Biochemist: How does a nanobody grip helices crowded with both acidic and basic side chains, which water already solvates well? The target is a bacterial ABC transporter ATPase component, possibly just one domain.

Target: MGGYHDARGQQAQSLATKQSKVKSEADVAVTKAETVKRGSNKLSYNLQRELEGLPQRLEELEASLESLQAQVADASFFSQPHDHTQKVLADMAQAEQALEEAFERWEYLEALKNGA

Starting nanobody: DVQLVESGGGLVQPGGSLRLSCAYSGSISNIYAMDWYRQAPGKERELVAGIDVYPFPNADSTNYADSVKGRFTISRDSAKNTVYLQMNSLKPEDTAVYYCNAYVTRRHSSYDYWGQGTQVTVSS

Folding the sequences together gives this model.
Amino acid sequence: MGGYHDARGQQAQSLATKQSKVKSEADVAVTKAETVKRGSNKLSYNLQRELEGLPQRLEELEASLESLQAQVADASFFSQPHDHTQKVLADMAQAEQALEEAFERWEYLEALKNGA
Amino acid sequence: DVQLVESGGGLVQPGGSLRLSCAYSGSISNIYAMDWYRQAPGKERELVAGIDVYPFPNADSTNYADSVKGRFTISRDSAKNTVYLQMNSLKPEDTAVYYCNAYVTRRHSSYDYWGQGTQVTVSS
Repeated sequence: MGGYHDARGQQAQSLATKQSKVKSEADVAVTKAETVKRGSNKLSYNLQRELEGLPQRLEELEASLESLQAQVADASFFSQPHDHTQKVLADMAQAEQALEEAFERWEYLEALKNGA
Repeated sequence: DVQLVESGGGLVQPGGSLRLSCAYSGSISNIYAMDWYRQAPGKERELVAGIDVYPFPNADSTNYADSVKGRFTISRDSAKNTVYLQMNSLKPEDTAVYYCNAYVTRRHSSYDYWGQGTQVTVSS
């Protein structure tokens, strides 16, 4: 699995707002957002927001997963109420899936930014 | 697909308060962020407030336009699949149609879903 990096760059918000506005004319119908593919670094507002936030989000997901794993590893974990233990186990599974998806998404967005 | 239904708009005096709601449904597991936008007559649609949605509830990250910071609060109730915008100390400049947006991501695609909008009018 790839590593993660510190977030960079926080400009182009006004450009992303213009692009988002053009895409938002559709009502409740499903509208696919097109990715930028012209070798440009001008991602839409949401793509830039996502790319800039993913390294920190990965760190937070890893920390959350580690905390949940520590709870499950505690010798008294399965002595706690069933509702609590089921929530912790569900949250842990959700964090594992979210972390995998975030790594894949980050790799894709980085490739898109670099024209790959 | 994600469907969004806004509610809570209306007419209010300057200094008053409103709470907008956005109920979301459909394929919600891939929602990355929920945002409120607004569009006043003759102006471009602008971001008002946003909330990043995580699989874990331990850090909902929020952001605000400078013009509303300290007066508006975005929040989420994941059990009800609803995002709220609490609007306090309303000014005539806040008059606009307010839209809920869901930013949904997949491995190699992205989608914006929009509600129909709810009118907020601040007038004496």

Structural biologist: It has to repay the cost of displacing that water with complementary charges and close packing. Every structure and binding outcome here is a prediction, with nothing measured. Numbering runs sequentially along each chain, without an antibody scheme.

Biochemist: The first round tries Tyr103→Phe + Ser109→Lys + Ser110→Gly in CDR3. What happens?

Structural biologist: Tyr103 rests against target Asn46 and Glu50, hydrogen-bonding to the latter. Ser109 grazes target Arg105, and Ser110 hydrogen-bonds to it. The variant is far inferior by the score, with no reliable pose. Lost hydroxyls may matter, but no substitution is isolated.

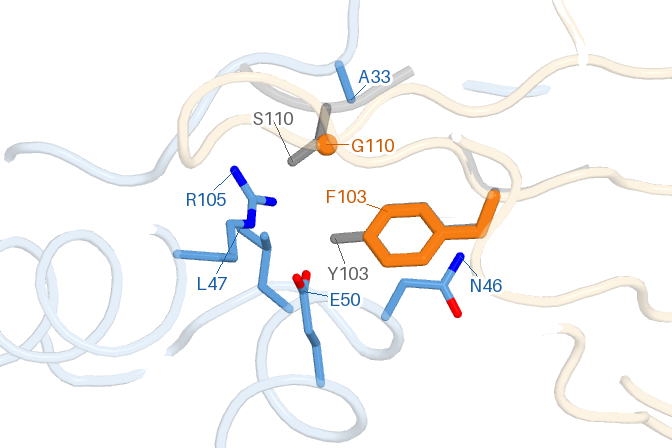
Tyr103→Phe + Ser110→Gly on the earlier pose near target Glu50 and Arg105, with old side chains gray, new ones orange and target residues blue. Dashes in these pictures mark polar contacts in a single prediction; the description keeps to bonds found in a majority of the models.

Biochemist: What about Tyr103→Asp alone?

Structural biologist: This replaces the ring lying against target Asn46 and Glu50. It proves far inferior to the start and cannot be placed confidently. Aspartate probably sacrifices packing while bringing like charges together.

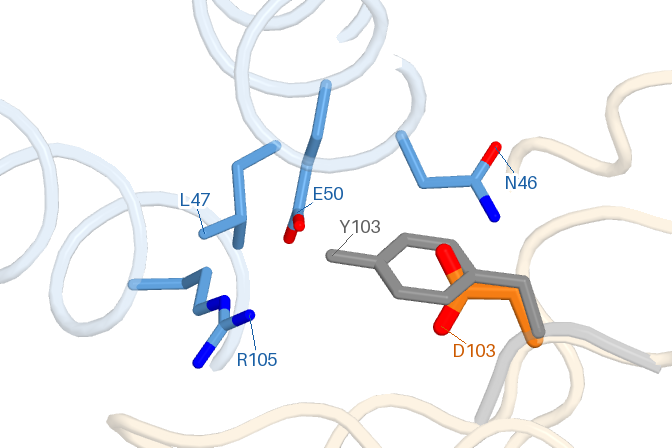
Tyr103→Asp on the earlier pose, near target Asn46 and Glu50.

Biochemist: And Asp52→Glu in CDR2?

Structural biologist: Asp52 forms a salt bridge with target Arg49. The score is about level, so the start stays. In a shifted pose, glutamate only brushes Arg49; the contacts don't explain why that costs so little.

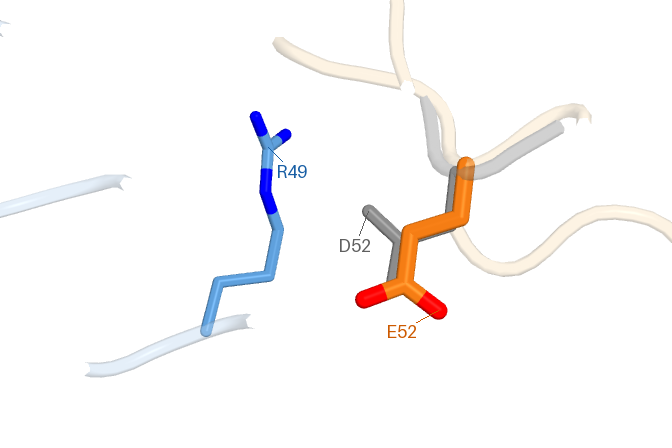
Asp52→Glu beside target Arg49.

Biochemist: How does the same substitution fare in CDR1, Asp35→Glu?

Structural biologist: Asp35 also pairs with target Arg49. This variant is inferior by the score, its placement uncertain. Since the charge is conserved, side-chain length seems to matter.

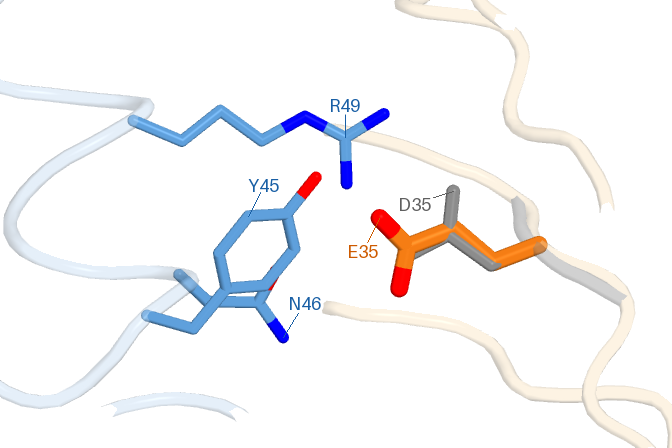
Asp35→Glu on the earlier pose, near target Arg49.

Biochemist: What does Asp112→Val do in CDR3?

Structural biologist: Asp112 has only glancing contact with target Asn46. Valine comes out inferior, without a dependable pose. So faint a contact offers little explanation.

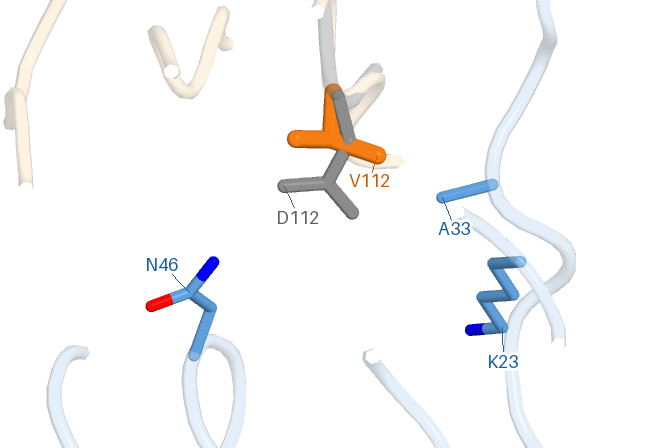
Asp112→Val on the earlier pose, near target Asn46.

Biochemist: And Asp35→Leu?

Structural biologist: That removes a charged partner of target Arg49. By the score it is inferior, and no trustworthy pose emerges. Together with the glutamate result, this suggests a preference for a short carboxylate.

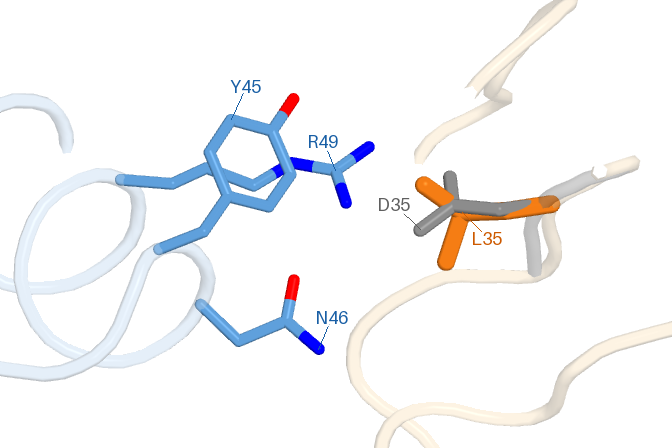
Asp35→Leu on the earlier pose, near target Arg49.

Biochemist: What comes of Ala33→Glu + Arg107→Asp?

Structural biologist: Ala33 in CDR1 skims target Arg49, while Arg107 in CDR3 leans on target Glu104. The pair is far inferior, with its pose unresolved. Repulsion from Glu104 is plausible, although either substitution could be responsible.

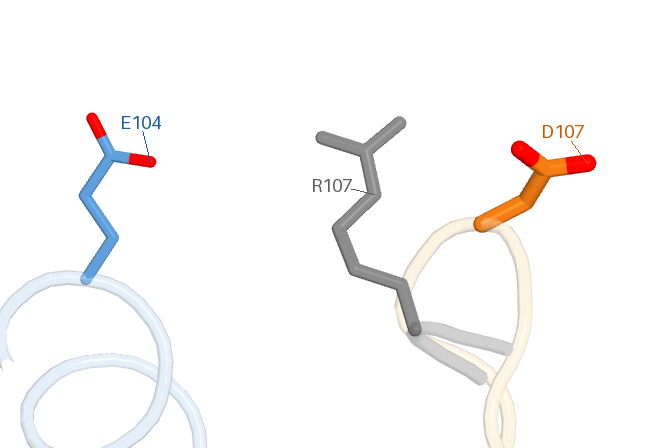
Arg107→Asp with target Glu104.

Biochemist: Then Asp35→Glu + Asp52→Tyr?

Structural biologist: Both aspartates bridge to target Arg49. Replacing them gives a far inferior score and no convincing pose, perhaps because both ion pairs are disturbed at once.

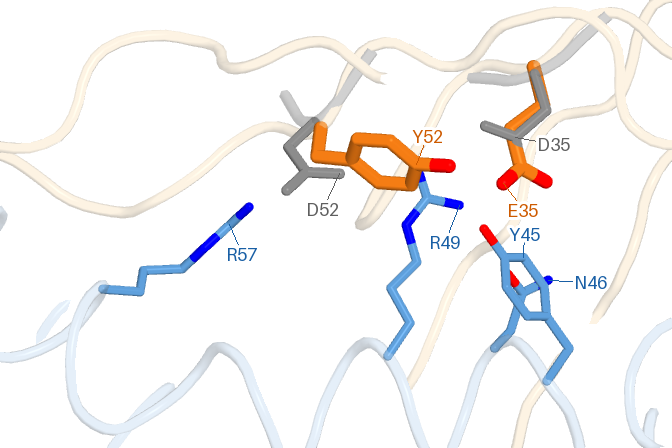
Asp35→Glu + Asp52→Tyr on the earlier pose, near target Arg49 and Arg57.

Biochemist: How about Ser110→Tyr?

Structural biologist: The serine hydrogen-bonds to target Arg105. The result is roughly tied with the start and isn't kept. The pose adjusts, and tyrosine meets target Val36, Leu43 and Tyr108, possibly trading a hydrogen bond for packing of similar worth.

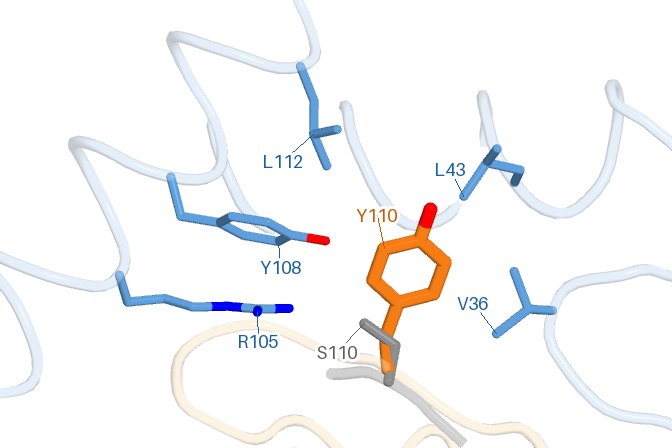
Ser110→Tyr among target Val36, Leu43, Arg105 and Tyr108.

Biochemist: And Tyr103→Gln + Arg106→Trp + Arg107→Asp, all in CDR3?

Structural biologist: Tyr103 contacts target Asn46 and Glu50, Arg106 makes a backbone hydrogen bond with target Arg105, and Arg107 touches target Glu104. This combination is far inferior and has no reliable placement. Ring loss and charge reversal are both suspects.

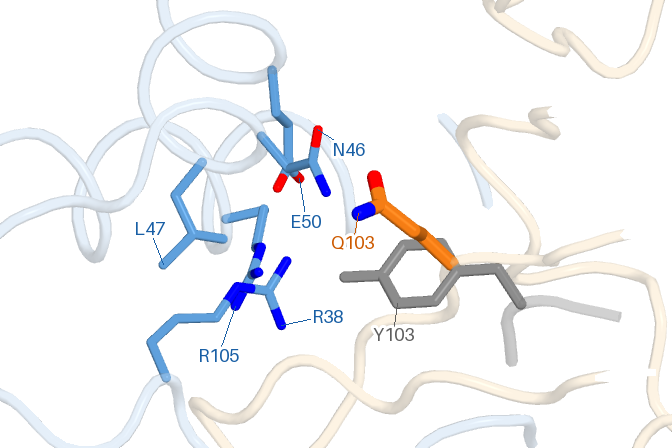
Tyr103→Gln with target Asn46 and Glu50.

Biochemist: What happens with Tyr54→Ser + Pro55→Val in CDR2?

Structural biologist: Tyr54 lies against target Arg57 and hydrogen-bonds to it and to target Glu60. Pro55 has no consistent partner. The pair is superior by the score and becomes the running best. The nanobody sits differently, with Ser54 grazing Glu60 and Val55 against target Arg57 and Leu61. Removing a bulky ring and proline's constraint may let the loop reach that nonpolar patch, but the credit can't be divided.

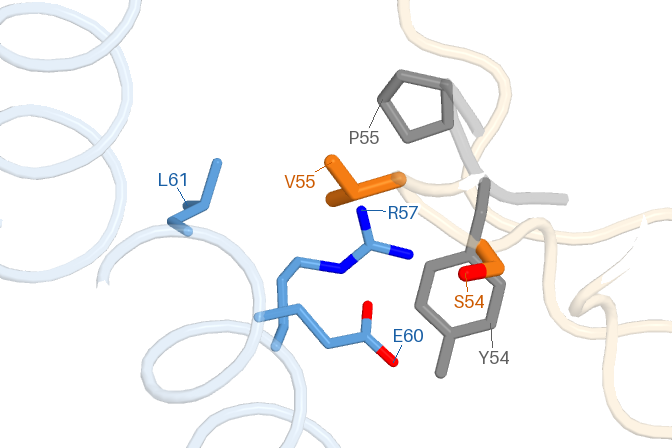
Tyr54→Ser + Pro55→Val beside target Arg57, Glu60 and Leu61.

Biochemist: From there, what about Phe56→Leu + His108→Tyr + Tyr111→Glu?

Structural biologist: Phe56 in CDR2 now contacts target Glu60 and Ser64. In CDR3, His108 hydrogen-bonds to target Glu104 and meets target Tyr108 through packing and a backbone hydrogen bond, while Tyr111 has no lasting contact. The trio is superior and carries forward. After a pose shift, Leu56 retains Glu60, the nanobody's new Tyr108 keeps both interactions with target Tyr108, and Glu111 brushes target Lys32. These contacts don't clearly explain the gain.

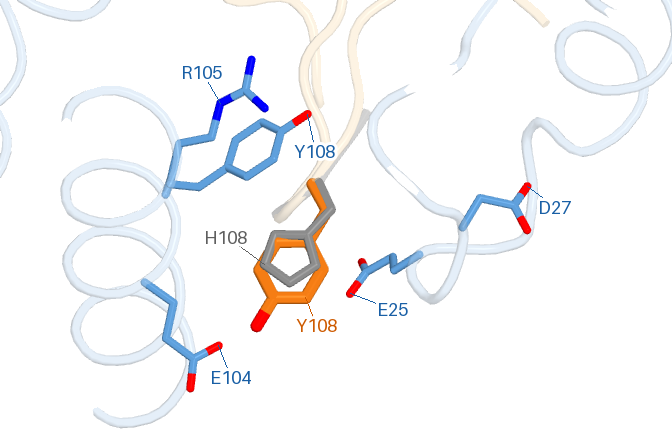
Nanobody His108→Tyr near target Glu104 and Tyr108.

Biochemist: And Tyr32→Trp in CDR1?

Structural biologist: Tyr32 rests on target Glu50 and Arg57, hydrogen-bonding to the Glu50 backbone. Tryptophan is superior by the score, giving a new running best. The pose shifts and that bond goes, but the indole also covers target Gly53 and Leu54. Glycine leaves an open patch on a helix, which a broad ring probably fills well.

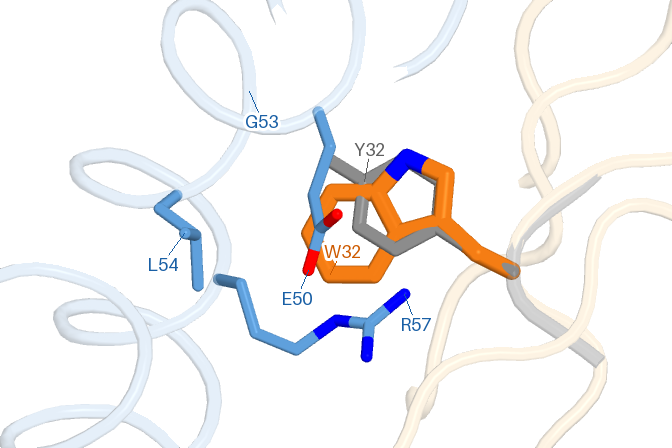
Tyr32→Trp beside target Glu50, Gly53, Leu54 and Arg57.

Biochemist: What does Trp32→Tyr + Leu56→Val give?

Structural biologist: Trp32 covers that patch, and Leu56 touches target Glu60. The result is inferior to the running best. In the shifted pose, Val56 keeps Glu60, while Tyr32 regains its hydrogen bond but loses target Gly53 and Leu54. With the previous round, this suggests that coverage outweighs the bond.

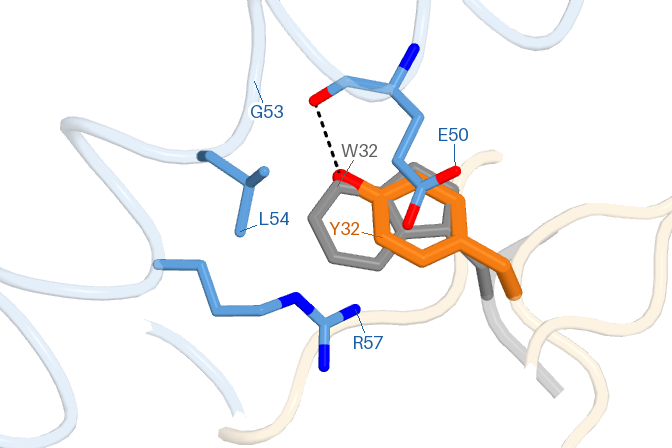
Trp32→Tyr with target Glu50, Gly53, Leu54 and Arg57.

Biochemist: How does Arg107→Tyr fare?

Structural biologist: By now Arg107 lies against target Glu101 and Glu104, forming salt bridges with both. The score marks tyrosine as inferior. With the pose adjusted, it still touches both, hydrogen-bonds to Glu101 and makes a backbone hydrogen bond with target Arg105. Neutral contacts apparently can't replace the positive charge.

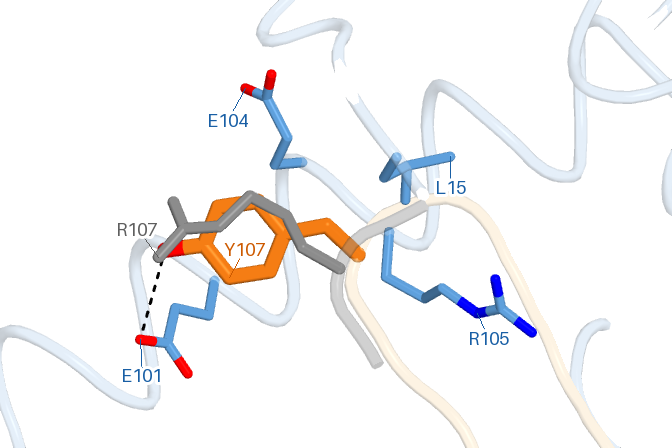
Arg107→Tyr near target Glu101, Glu104 and Arg105.

Biochemist: And Leu56→Ile + Tyr103→Ser?

Structural biologist: Leu56 meets target Glu60, and Tyr103 still engages target Asn46 and Glu50. This pair is inferior. Ile56 keeps its contact, but Ser103 scarcely reaches Asn46. As the pose moves, Trp32 leaves target Gly53, Leu54 and Arg57 for Asn46 and Arg49, and nanobody Ile51 gains a backbone hydrogen bond with Arg49. The Tyr103 ring may therefore help hold the interface in register.

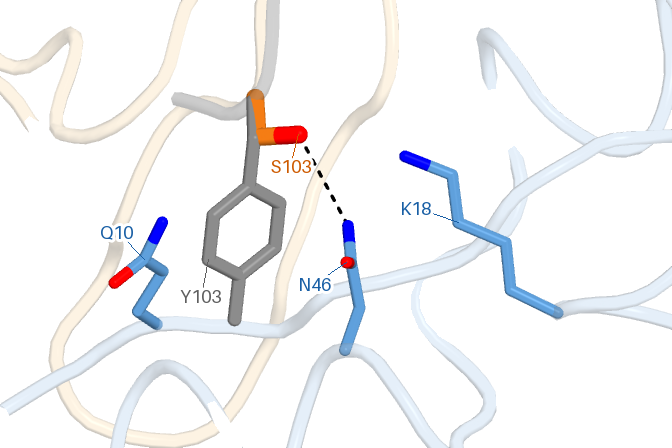
Tyr103→Ser near target Asn46.

Biochemist: What about Asp35→Ser + Val55→Thr + Arg106→Lys?

Structural biologist: Asp35 pairs with target Arg49, Val55 contacts target Arg57, Glu60 and Leu61, and Arg106 has its backbone bond with target Arg105. By the score, the variant is inferior. The pose shifts, with Lys106 preserving that bond and both Ser35 and nanobody Met34 hydrogen-bonding to Arg49, the latter through backbone. Thr55 keeps Arg57 and hydrogen-bonds to Glu60 but loses Leu61. The added bonds probably don't repay the lost salt bridge and nonpolar contact.

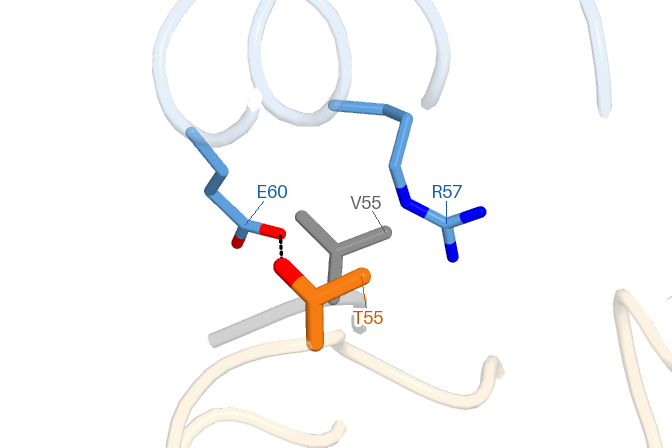
Val55→Thr beside target Arg57 and Glu60.

Biochemist: Which design is best overall?

Structural biologist: The one carrying Tyr32→Trp + Tyr54→Ser + Pro55→Val + Phe56→Leu + His108→Tyr + Tyr111→Glu. It is far superior to the start by the score, and its interface is confidently predicted.

Final nanobody: DVQLVESGGGLVQPGGSLRLSCAYSGSISNIWAMDWYRQAPGKERELVAGIDVSVLPNADSTNYADSVKGRFTISRDSAKNTVYLQMNSLKPEDTAVYYCNAYVTRRYSSEDYWGQGTQVTVSS

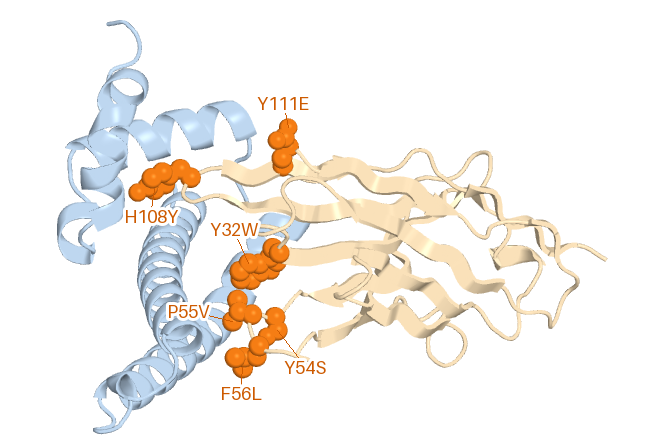
The final complex, with the target pale blue, the nanobody pale orange and side chains that differ from the start as orange spheres.

Biochemist: So what does this target want from a binder?

Structural biologist: The predictions favor matched charges: a short acid at nanobody position 35, alongside Asp52, for target Arg49, and arginine at 107 for target Glu101 and Glu104. They also favor aromatic cover, with tryptophan at 32 over target Gly53 and Leu54, and tyrosine at 103 against target Asn46 and Glu50. In CDR2, a small residue at 54 and a nonpolar one at 55 suit the surface around target Leu61, though they only arrive as a pair.

They disfavor lengthening or neutralizing the nanobody's Asp35, replacing Tyr103, removing the charge at 107 or putting valine at 112. Extra hydrogen bonds appear to be a poor exchange when they cost a salt bridge or broad packing.